The target was a DUF1806 family protein.

Target sequence: MKAIKKEDVQASLETFLNQPVYIHLETTTGSYSAHKDEQNMTVVAYIRNAKVACSRAKITGEGPFRAGLKTEDGWIYAEGLTDYTVDDEGRLLLAGYLPGGKLAISLQISKKPFAV

Starting minibinder sequence: GKKLVKVKIVFIVEHKGKEYYFIFYVWVEAPEDIDDFDVLFTDDFLEKFREALEEKLREFRRLFQ

Structure prediction before any mutation:
């Protein structure tokens, strides 16, 4: 992955609009810590392999970045994004890392279903 | 002028192999002429999104105590 260049990510997001796409979103709180004596949820929110159509998509900020996808029923929103890649299958992979390299959020968009 | 914009958030939690599906709303104060999509990129939305997420996380923890 490489640091987000807002314009490149925006152009990639626009290639997914107005067609069925598959979304994977996984988030944790940036301040979340594991406690061995408590029930811990390391994945606090996710969307896995959801088939949606988005009419609009935007990335903004100066680092860390925020991304939004407008769906029929509402919004998919990711904040704290720092890194991206477009893989060899044309999937857009966005990630947010905290200082020290801890993964806090992942947002992935594909024209094909994600493997199980 | 200002208006209140209702933003729908789709939220699914996985815990111990089970999925819990939640939809929740945040109300954002924004200029009357704002495009509704641009509401997501205001500081007011970010603050209210974080507050709503933290509240939902507290609710989930109570379910699994």
């Amino acid at each position: 992955m490489k640091a987000i260049k807002k314009e490149d990510v925006q152009a990639s997001l626009e290639t997914f609009l107005n067609q069925p796409v598959y979304i994977h979103l996984e988030t944790t709180t940036g301040s979340y810590s594991a406690h061995k004596d408590e029930q811990n949820m390391t994945v606090v929110a996710y969307i896995r392999n959801a088939k949606v159509a988005c009419s609009r998509a935007k990335i903004t900020g100066e680092g860390p970045f925020r991304a939004g996808l407008k769906t029929e029923d509402g919004w998919i929103y990711a904040e704290g994004l720092t890194d991206y890649t477009v893989d060899d299958e044309g999937r857009l992979l966005l990630a947010g890392y905290l200082p020290g390299g801890k993964l806090a959020i992942s947002l992935q968009i594909s024209k094909k279903p994600f493997a199980v | 002028g200002k208006k209140l914009v209702k933003v729908k958030i789709v939220f699914i939690v996985e815990h111990k192999g089970k999925e819990y599906y939640f939809i929740f709303y945040v109300w954002v104060e924004a200029p009357e002429d704002i495009d509704d999509f641009d509401v997501l990129f205001t500081d007011d939305f970010l603050e209210k999104f974080r507050e709503a997420l933290e509240e939902k996380l507290r609710e989930f923890r109570r379910l699994f105590q």

All structures and outcomes described here were predicted by a structural model and, though plausible, were not verified by experiment.

The first step made three changes in the binder's second helix: L46Q, F49Y and K56M. L46 had rested against target R66 and E79, F49 had touched target Y77, and K56 had no lasting contact. Predicted binding improved, and this design became the baseline. Q46 stayed against R66 and formed a hydrogen bond to E79, Y49 reached both Y77 and E79, and M56 remained unengaged. The pose shifted, and binder L40 lost contact with Y77. Polar groups probably suited the charged surroundings of E79, although no change could be credited individually.

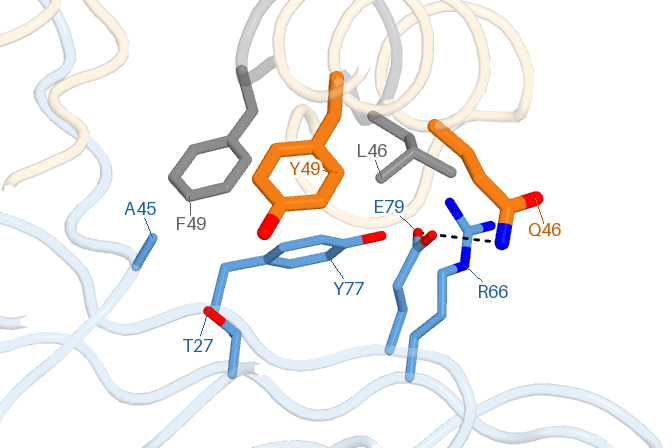
L46Q and F49Y near target R66, Y77 and E79, with old side chains in gray, new ones in orange and target residues in blue. Here and below, any dashes link polar atoms that lie close in one sampled model; the text follows the consensus of the predictions, so the two can differ.

The second step combined F37I and L40F in the first helix. F37 had covered a broad target patch comprising R56, A57, K58, G68, L69, K70 and W75, while L40 leaned on W75. The variant ranked far lower and was discarded. It could not be placed reliably on the target, so its contacts were unknown. Isoleucine may have covered the patch poorly, or a ring at position 40 may have crowded W75.

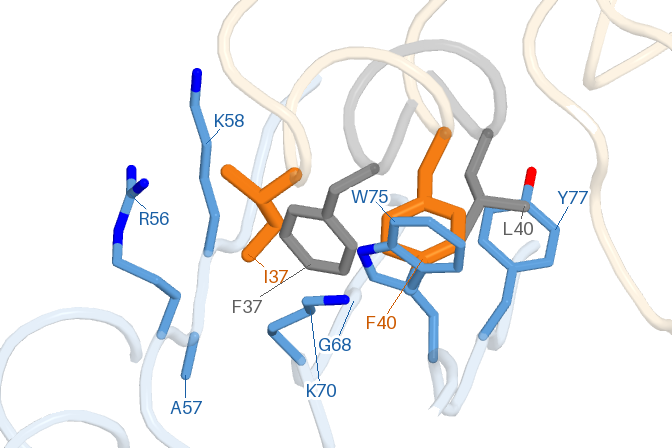
F37I and L40F beside target R56, K58, G68, K70, W75 and Y77.

Next, E55K reversed the charge of a second-helix residue that had no persistent contact with the target. Predicted binding was essentially unchanged, and the baseline was kept. The lysine found no partner either, which suggested that charge mattered little at this position.

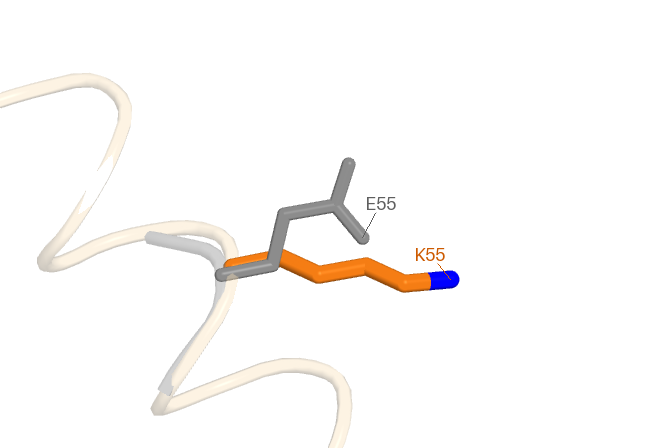
E55K, with the old binder laid onto the new pose and no target residue near enough to be drawn.

The fourth step introduced I12Y, L40F and Y49K. In the baseline, I12 on the first strand had no steady contact, L40 touched target W75, and Y49 lay against target Y77 and E79. Predicted binding was greatly reduced, and the changes were dropped. No dependable pose emerged. L40F had now appeared in two such variants, but removing the ring at position 49 or enlarging residue 12 could also have been responsible.

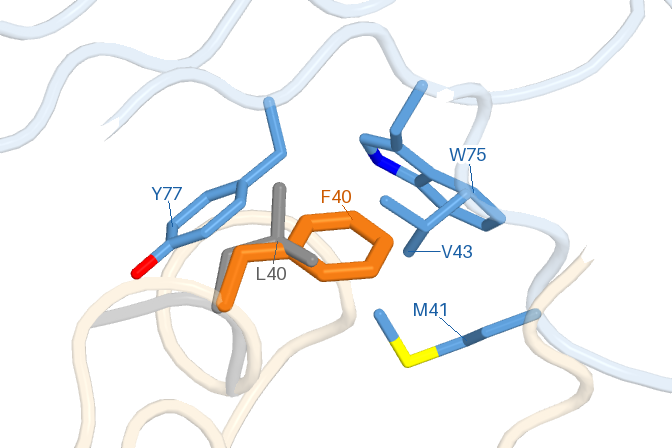
L40F near target W75 and Y77, with the variant laid onto the earlier design's pose.

K6L on the first strand was then paired with M56L on the second helix. Neither old residue had engaged the target consistently. This design ranked higher and replaced the baseline. L56 settled against target T29 and V43, and binder I12 gained packing against target Y46, while L6 made no lasting contact. Leucine, being branched and less flexible than methionine, plausibly fitted the methyl groups of T29 and V43 better, though an indirect contribution from K6L could not be excluded.

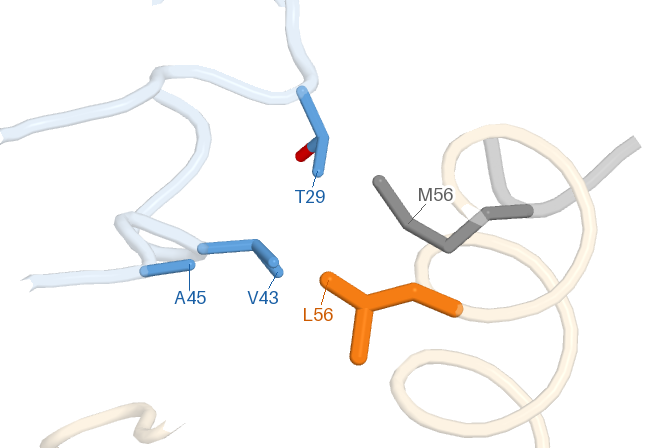
M56L beside target T29, V43 and A45.

The sixth step changed only the neighbouring binder residue, through L57E. The leucine had touched T29, in a target loop. Predicted binding improved greatly, and the variant was adopted as the baseline. E57 touched the same threonine and formed no salt bridge, so the contacts did not explain the gain. One possibility was that a partly exposed site favored a side chain whose carbon stem could pack while its charged tip stayed in water.

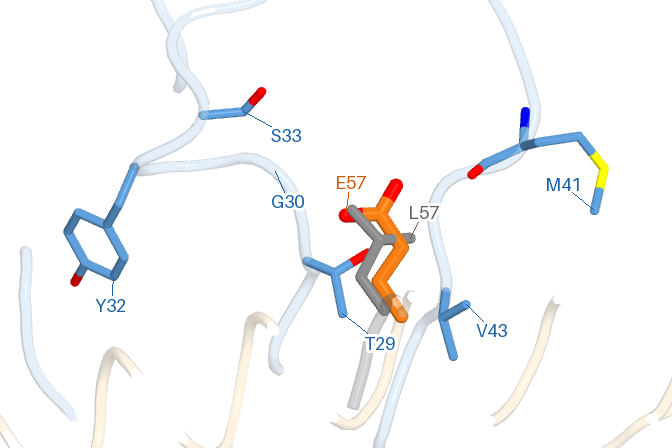
L57E near target T29, G30, Y32 and V43.

The seventh step brought together F11L, F37W and Q46I. F11, on the first strand, had packed against target A45; F37 had occupied its patch around target G68; and Q46 had touched target R66 while hydrogen bonding to E79. The result ranked far below the baseline and was set aside, with no reliable placement on the target. Tryptophan might have been too bulky, leucine might have covered A45 less well, and isoleucine could not supply the side-chain hydrogen bond, but these effects were inseparable.

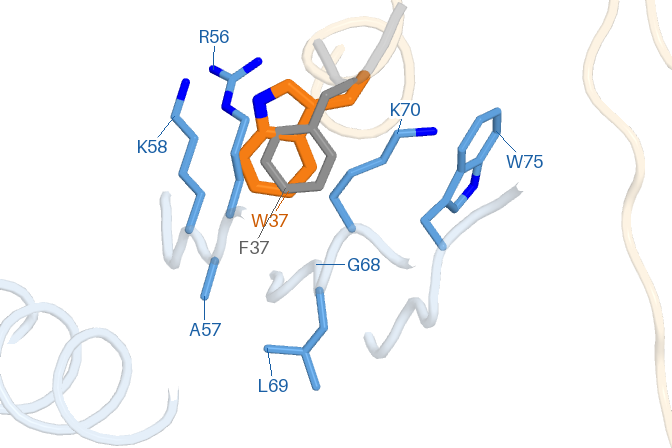
F37W among target R56, A57, K58, G68, L69, K70 and W75.

Q46R, L56A and E57F followed, all in the second helix. Q46 had contacted target R66 and E79, L56 target T29 and V43, and E57 T29 alone. Predicted binding fell sharply, so the baseline stood. R46 lost the hydrogen bond and put its positive charge beside R66, A56 no longer reached the target, and F57 lay against target Y32 and V43. Binder R61 gained contact with target M41, whereas binder I12 and L53 lost their packing against Y46 and T29, respectively. Charge repulsion, lost packing and removal of the glutamate were all plausible causes.

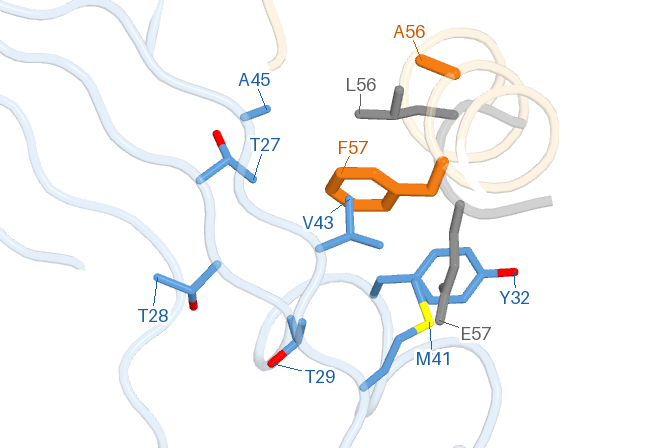
E57F and L56A near target T29, Y32, M41 and V43.

The ninth step made F37M alone, replacing the ring that spanned target R56 to K58, G68 to K70, and W75. The variant ranked lower and was not kept. Methionine preserved much of this footprint but lost L69 and K70. A flat, rigid ring apparently covered the strand surface around G68, which has no side chain, more completely than a slender, flexible chain did.

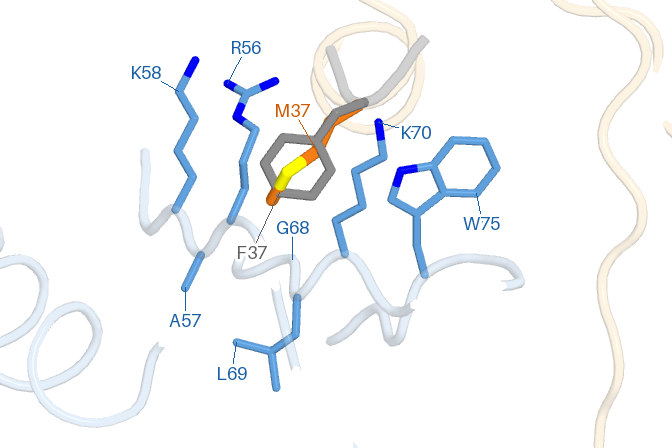
F37M against target R56, K58, G68, L69, K70 and W75.

In the tenth step, E19D accompanied F37Y and F41H. E19, on the second strand, had both packed against and hydrogen bonded to target Y46. F37 had filled its usual patch, and F41 had covered target K58, T60, A67 and G68, with a backbone hydrogen bond to R66. A large reduction in predicted binding ruled the variant out. D19 kept only the hydrogen bond. Y37 bonded to the backbone of K58 and G68 but lost target L69, and H41 bonded to T60 but lost A67 and G68. Binder D43 gained a salt bridge to R66, while binder D36 parted from target K70 and W75. The added polar contacts seemingly failed to compensate for the lost packing.

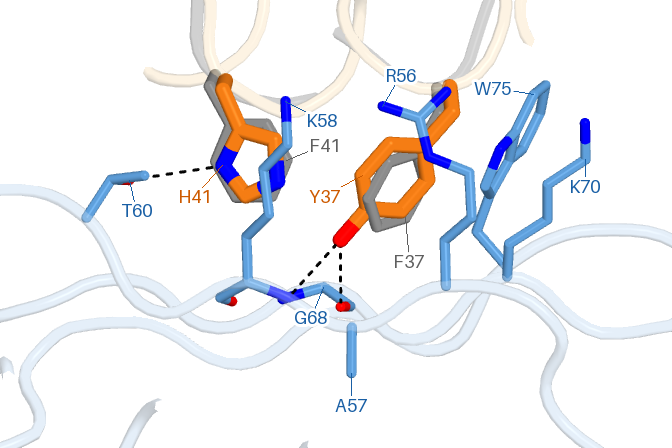
F37Y and F41H beside target K58, T60, G68, K70 and W75.

E57F was then tried by itself, replacing the glutamate that rested on target T29. It ranked far lower, leaving the baseline in place. F57 touched target T28 and T29, but binder L53 lost T29 and binder E19 lost its hold on target Y46. The ring may have displaced the binder enough to disturb distant contacts. Together with the earlier result for leucine, this suggested that position 57 was poorly suited to large hydrophobic residues.

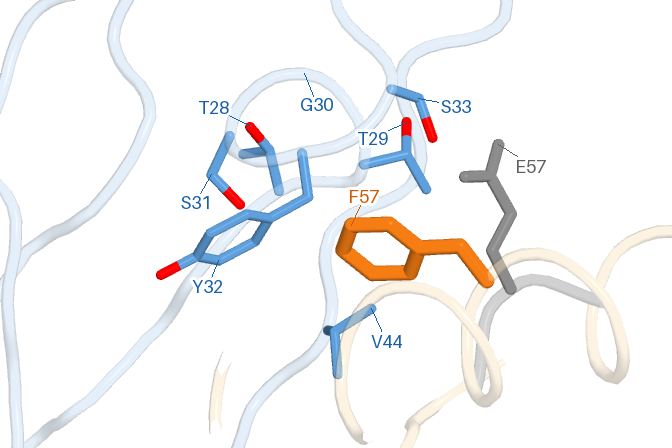
E57F near target T28, T29, G30 and Y32.

The twelfth step paired Y49F with E57R. Y49 had lain against target Y77 and E79, and E57 against target T29. Predicted binding was much reduced, and neither change was retained. F49 kept the same partners and R57 touched T29 and Y32 of the target, yet binder F11 and V13 lost target A45, and binder L53 lost target T27. Position 57 may have preferred a negative charge over polarity as such, although the missing tyrosine hydroxyl confounded that reading.

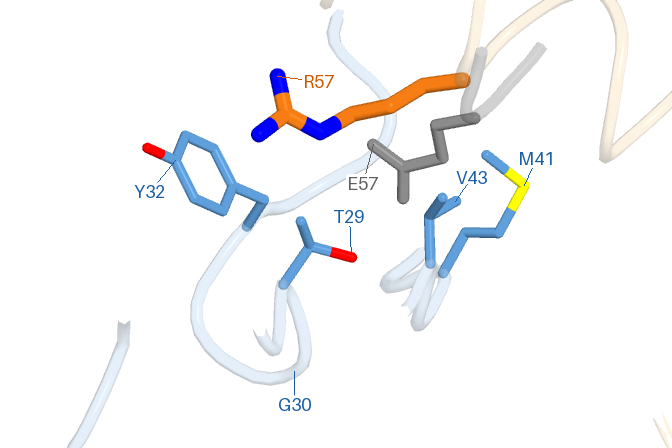
E57R beside target T29, G30, Y32 and V43.

D36N, F41L and L56M were made next. D36, in the first helix, had formed a salt bridge with target K70 and touched W75; F41 had covered the target surface around T60 and A67; and L56 had contacted target T29 and V43. The design ranked far lower and was abandoned. Its position on the target was uncertain. Losing the charge, removing the ring and restoring the flexible methionine could each have contributed.

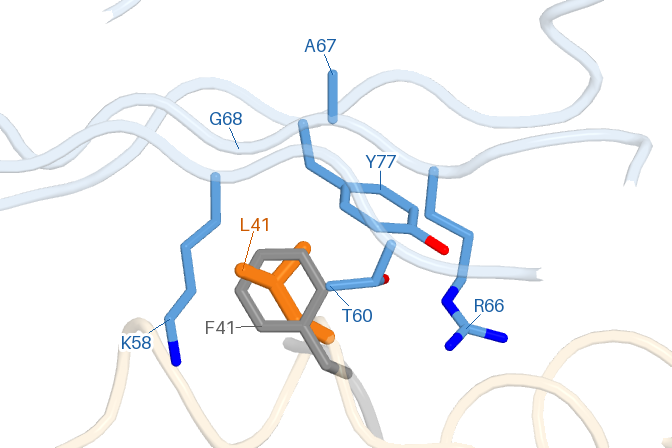
F41L near target K58, T60, R66, A67 and G68.

The fourteenth step placed F45S and E57P in the second helix, where F45 had touched target Y77 and E57 target T29. Predicted binding dropped steeply, and the baseline was retained. No trustworthy complex was obtained. Serine probably could not replace the aromatic packing, and proline, which lacks a backbone amide hydrogen, may have disrupted the helix.

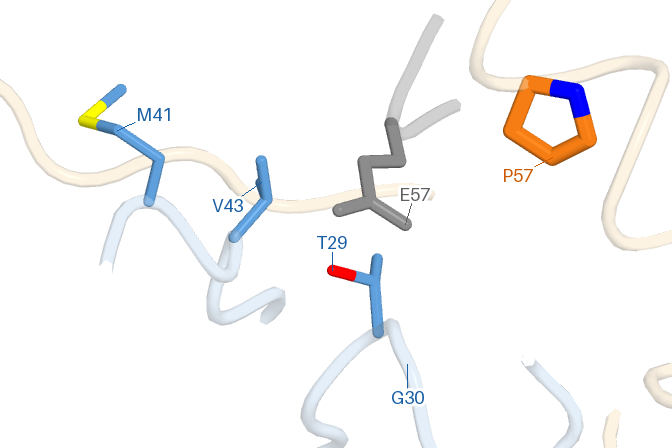
E57P near target T29, G30, M41 and V43, with the variant laid onto the earlier design's pose.

Q46R and E57F were then combined with L56 left intact. Q46 had packed against target R66 and hydrogen bonded to E79, and E57 had touched target T29. This pair ranked far below the baseline and was rejected. R46 again sat near the like-charged R66 without bonding to E79, while F57 contacted target T29, Y32 and V43. Repulsion was plausible, but because E57F alone had produced a large loss, the cost of the arginine remained unknown.

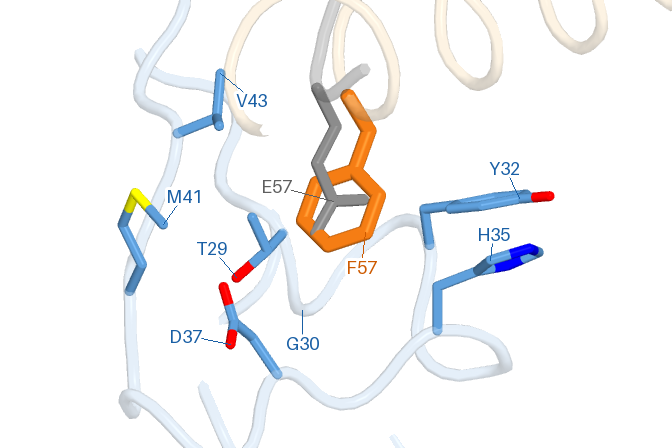
E57F among target T29, Y32, M41 and V43.

The sixteenth step comprised Y49F, L56F and R61K, all on the second helix. Y49 had contacted target Y77 and E79, L56 had met target T29 and V43, and R61 had only grazed target M41. Predicted binding was greatly reduced, and none was carried forward. F49 and K61 kept their predecessors' contacts, but F56 lost V43. Binder I12, V13 and L40 also lost packing against target Y46, A45 and Y77, respectively. A ring at position 56 may have fitted poorly, or the hydroxyl of Y49 may have mattered, as this was another large loss involving Y49F.

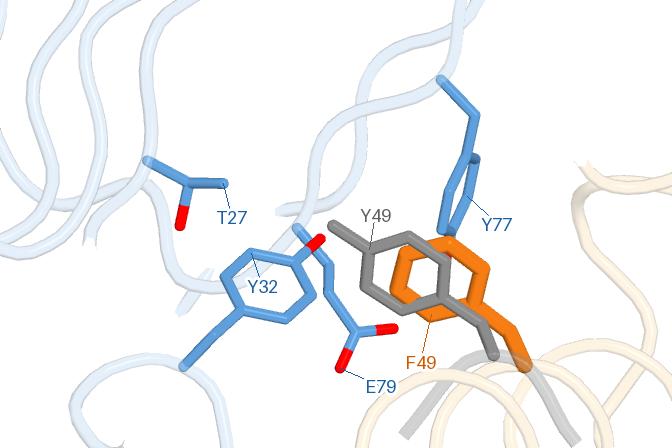
Y49F beside target T27, Y32, Y77 and E79.

The single change L40E replaced a first-helix leucine that, in this baseline, lay against target W75 and Y77. The variant ranked far lower and was discarded. It yielded no credible pose. A carboxylate against these aromatic rings would probably have had to shed water without gaining a compensating partner.

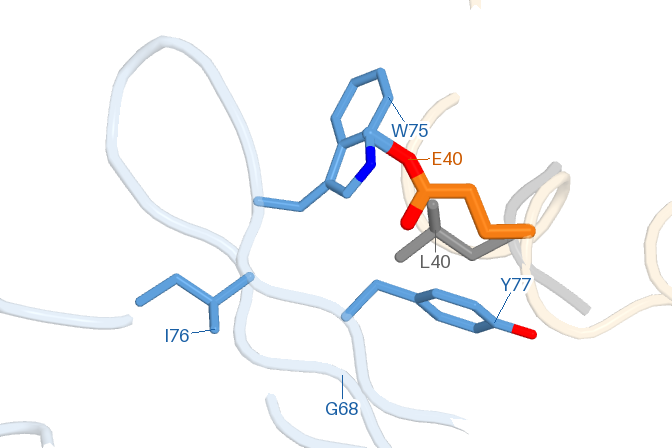
L40E near target G68, W75, I76 and Y77.

F60Y added a hydroxyl to a second-helix ring that rested on target V43. Predicted binding stayed about level, and the baseline was kept. Y60 made the same contact, suggesting that the ring supplied the packing and that the hydroxyl was merely tolerated.

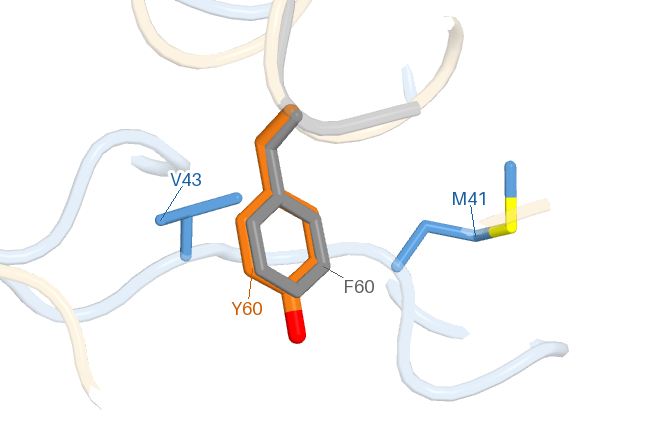
F60Y beside target M41 and V43.

The best design overall was therefore the one obtained at the sixth step. It differed from the start by K6L, L46Q, F49Y, K56L (by way of methionine) and L57E, ranked far higher, and had a confidently predicted interface.

Final minibinder sequence: GKKLVLVKIVFIVEHKGKEYYFIFYVWVEAPEDIDDFDVLFTDDFQEKYREALEELEREFRRLFQ

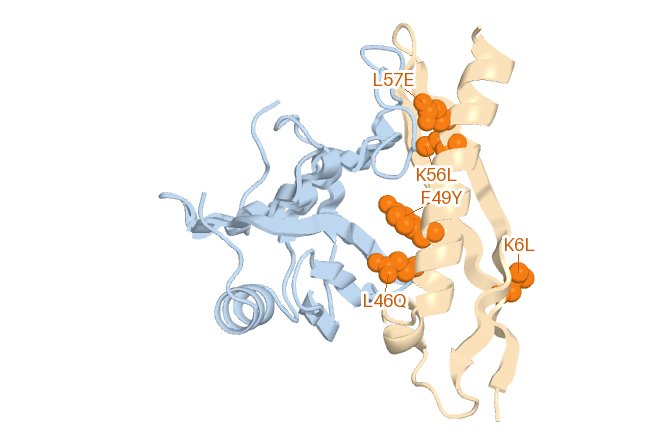
The whole final complex, with the target in pale blue, the binder in pale orange and the side chains that differ from the start as orange spheres.

Taken together, the predictions favored a binder that covered the target's strands with hydrophobic side chains from its first helix: phenylalanines at positions 37 and 41 around target G68, and leucine at 40 against target W75 and Y77. Single changes supported F37 and L40, whereas F41 was altered only in combinations. Acidic binder residues bordered this core, with D35, D36 and D38 pairing with target R56, K70 and K58, respectively. On the binder's strands, F11 and V13 covered target A45, I12 and E19 hydrogen bonded to target Y46, and E14 paired with target R48.

Along the second helix, the favored design set the rings of F45 and Y49 against target Y77 and offered Q46 and R50 as polar partners for target E79. Leucines at 53 and 56 packed around target T29, glutamate was the best residue tried at 57, and either phenylalanine or tyrosine served at 60. The predictions argued most directly against a negative charge at 40, methionine at 37, and leucine or phenylalanine at 57. Less certainly, because the changes came in groups, they disfavored polar rings at 37 and 41, phenylalanine at 40, 49 or 56, arginine at 46 or 57, and proline within the second helix.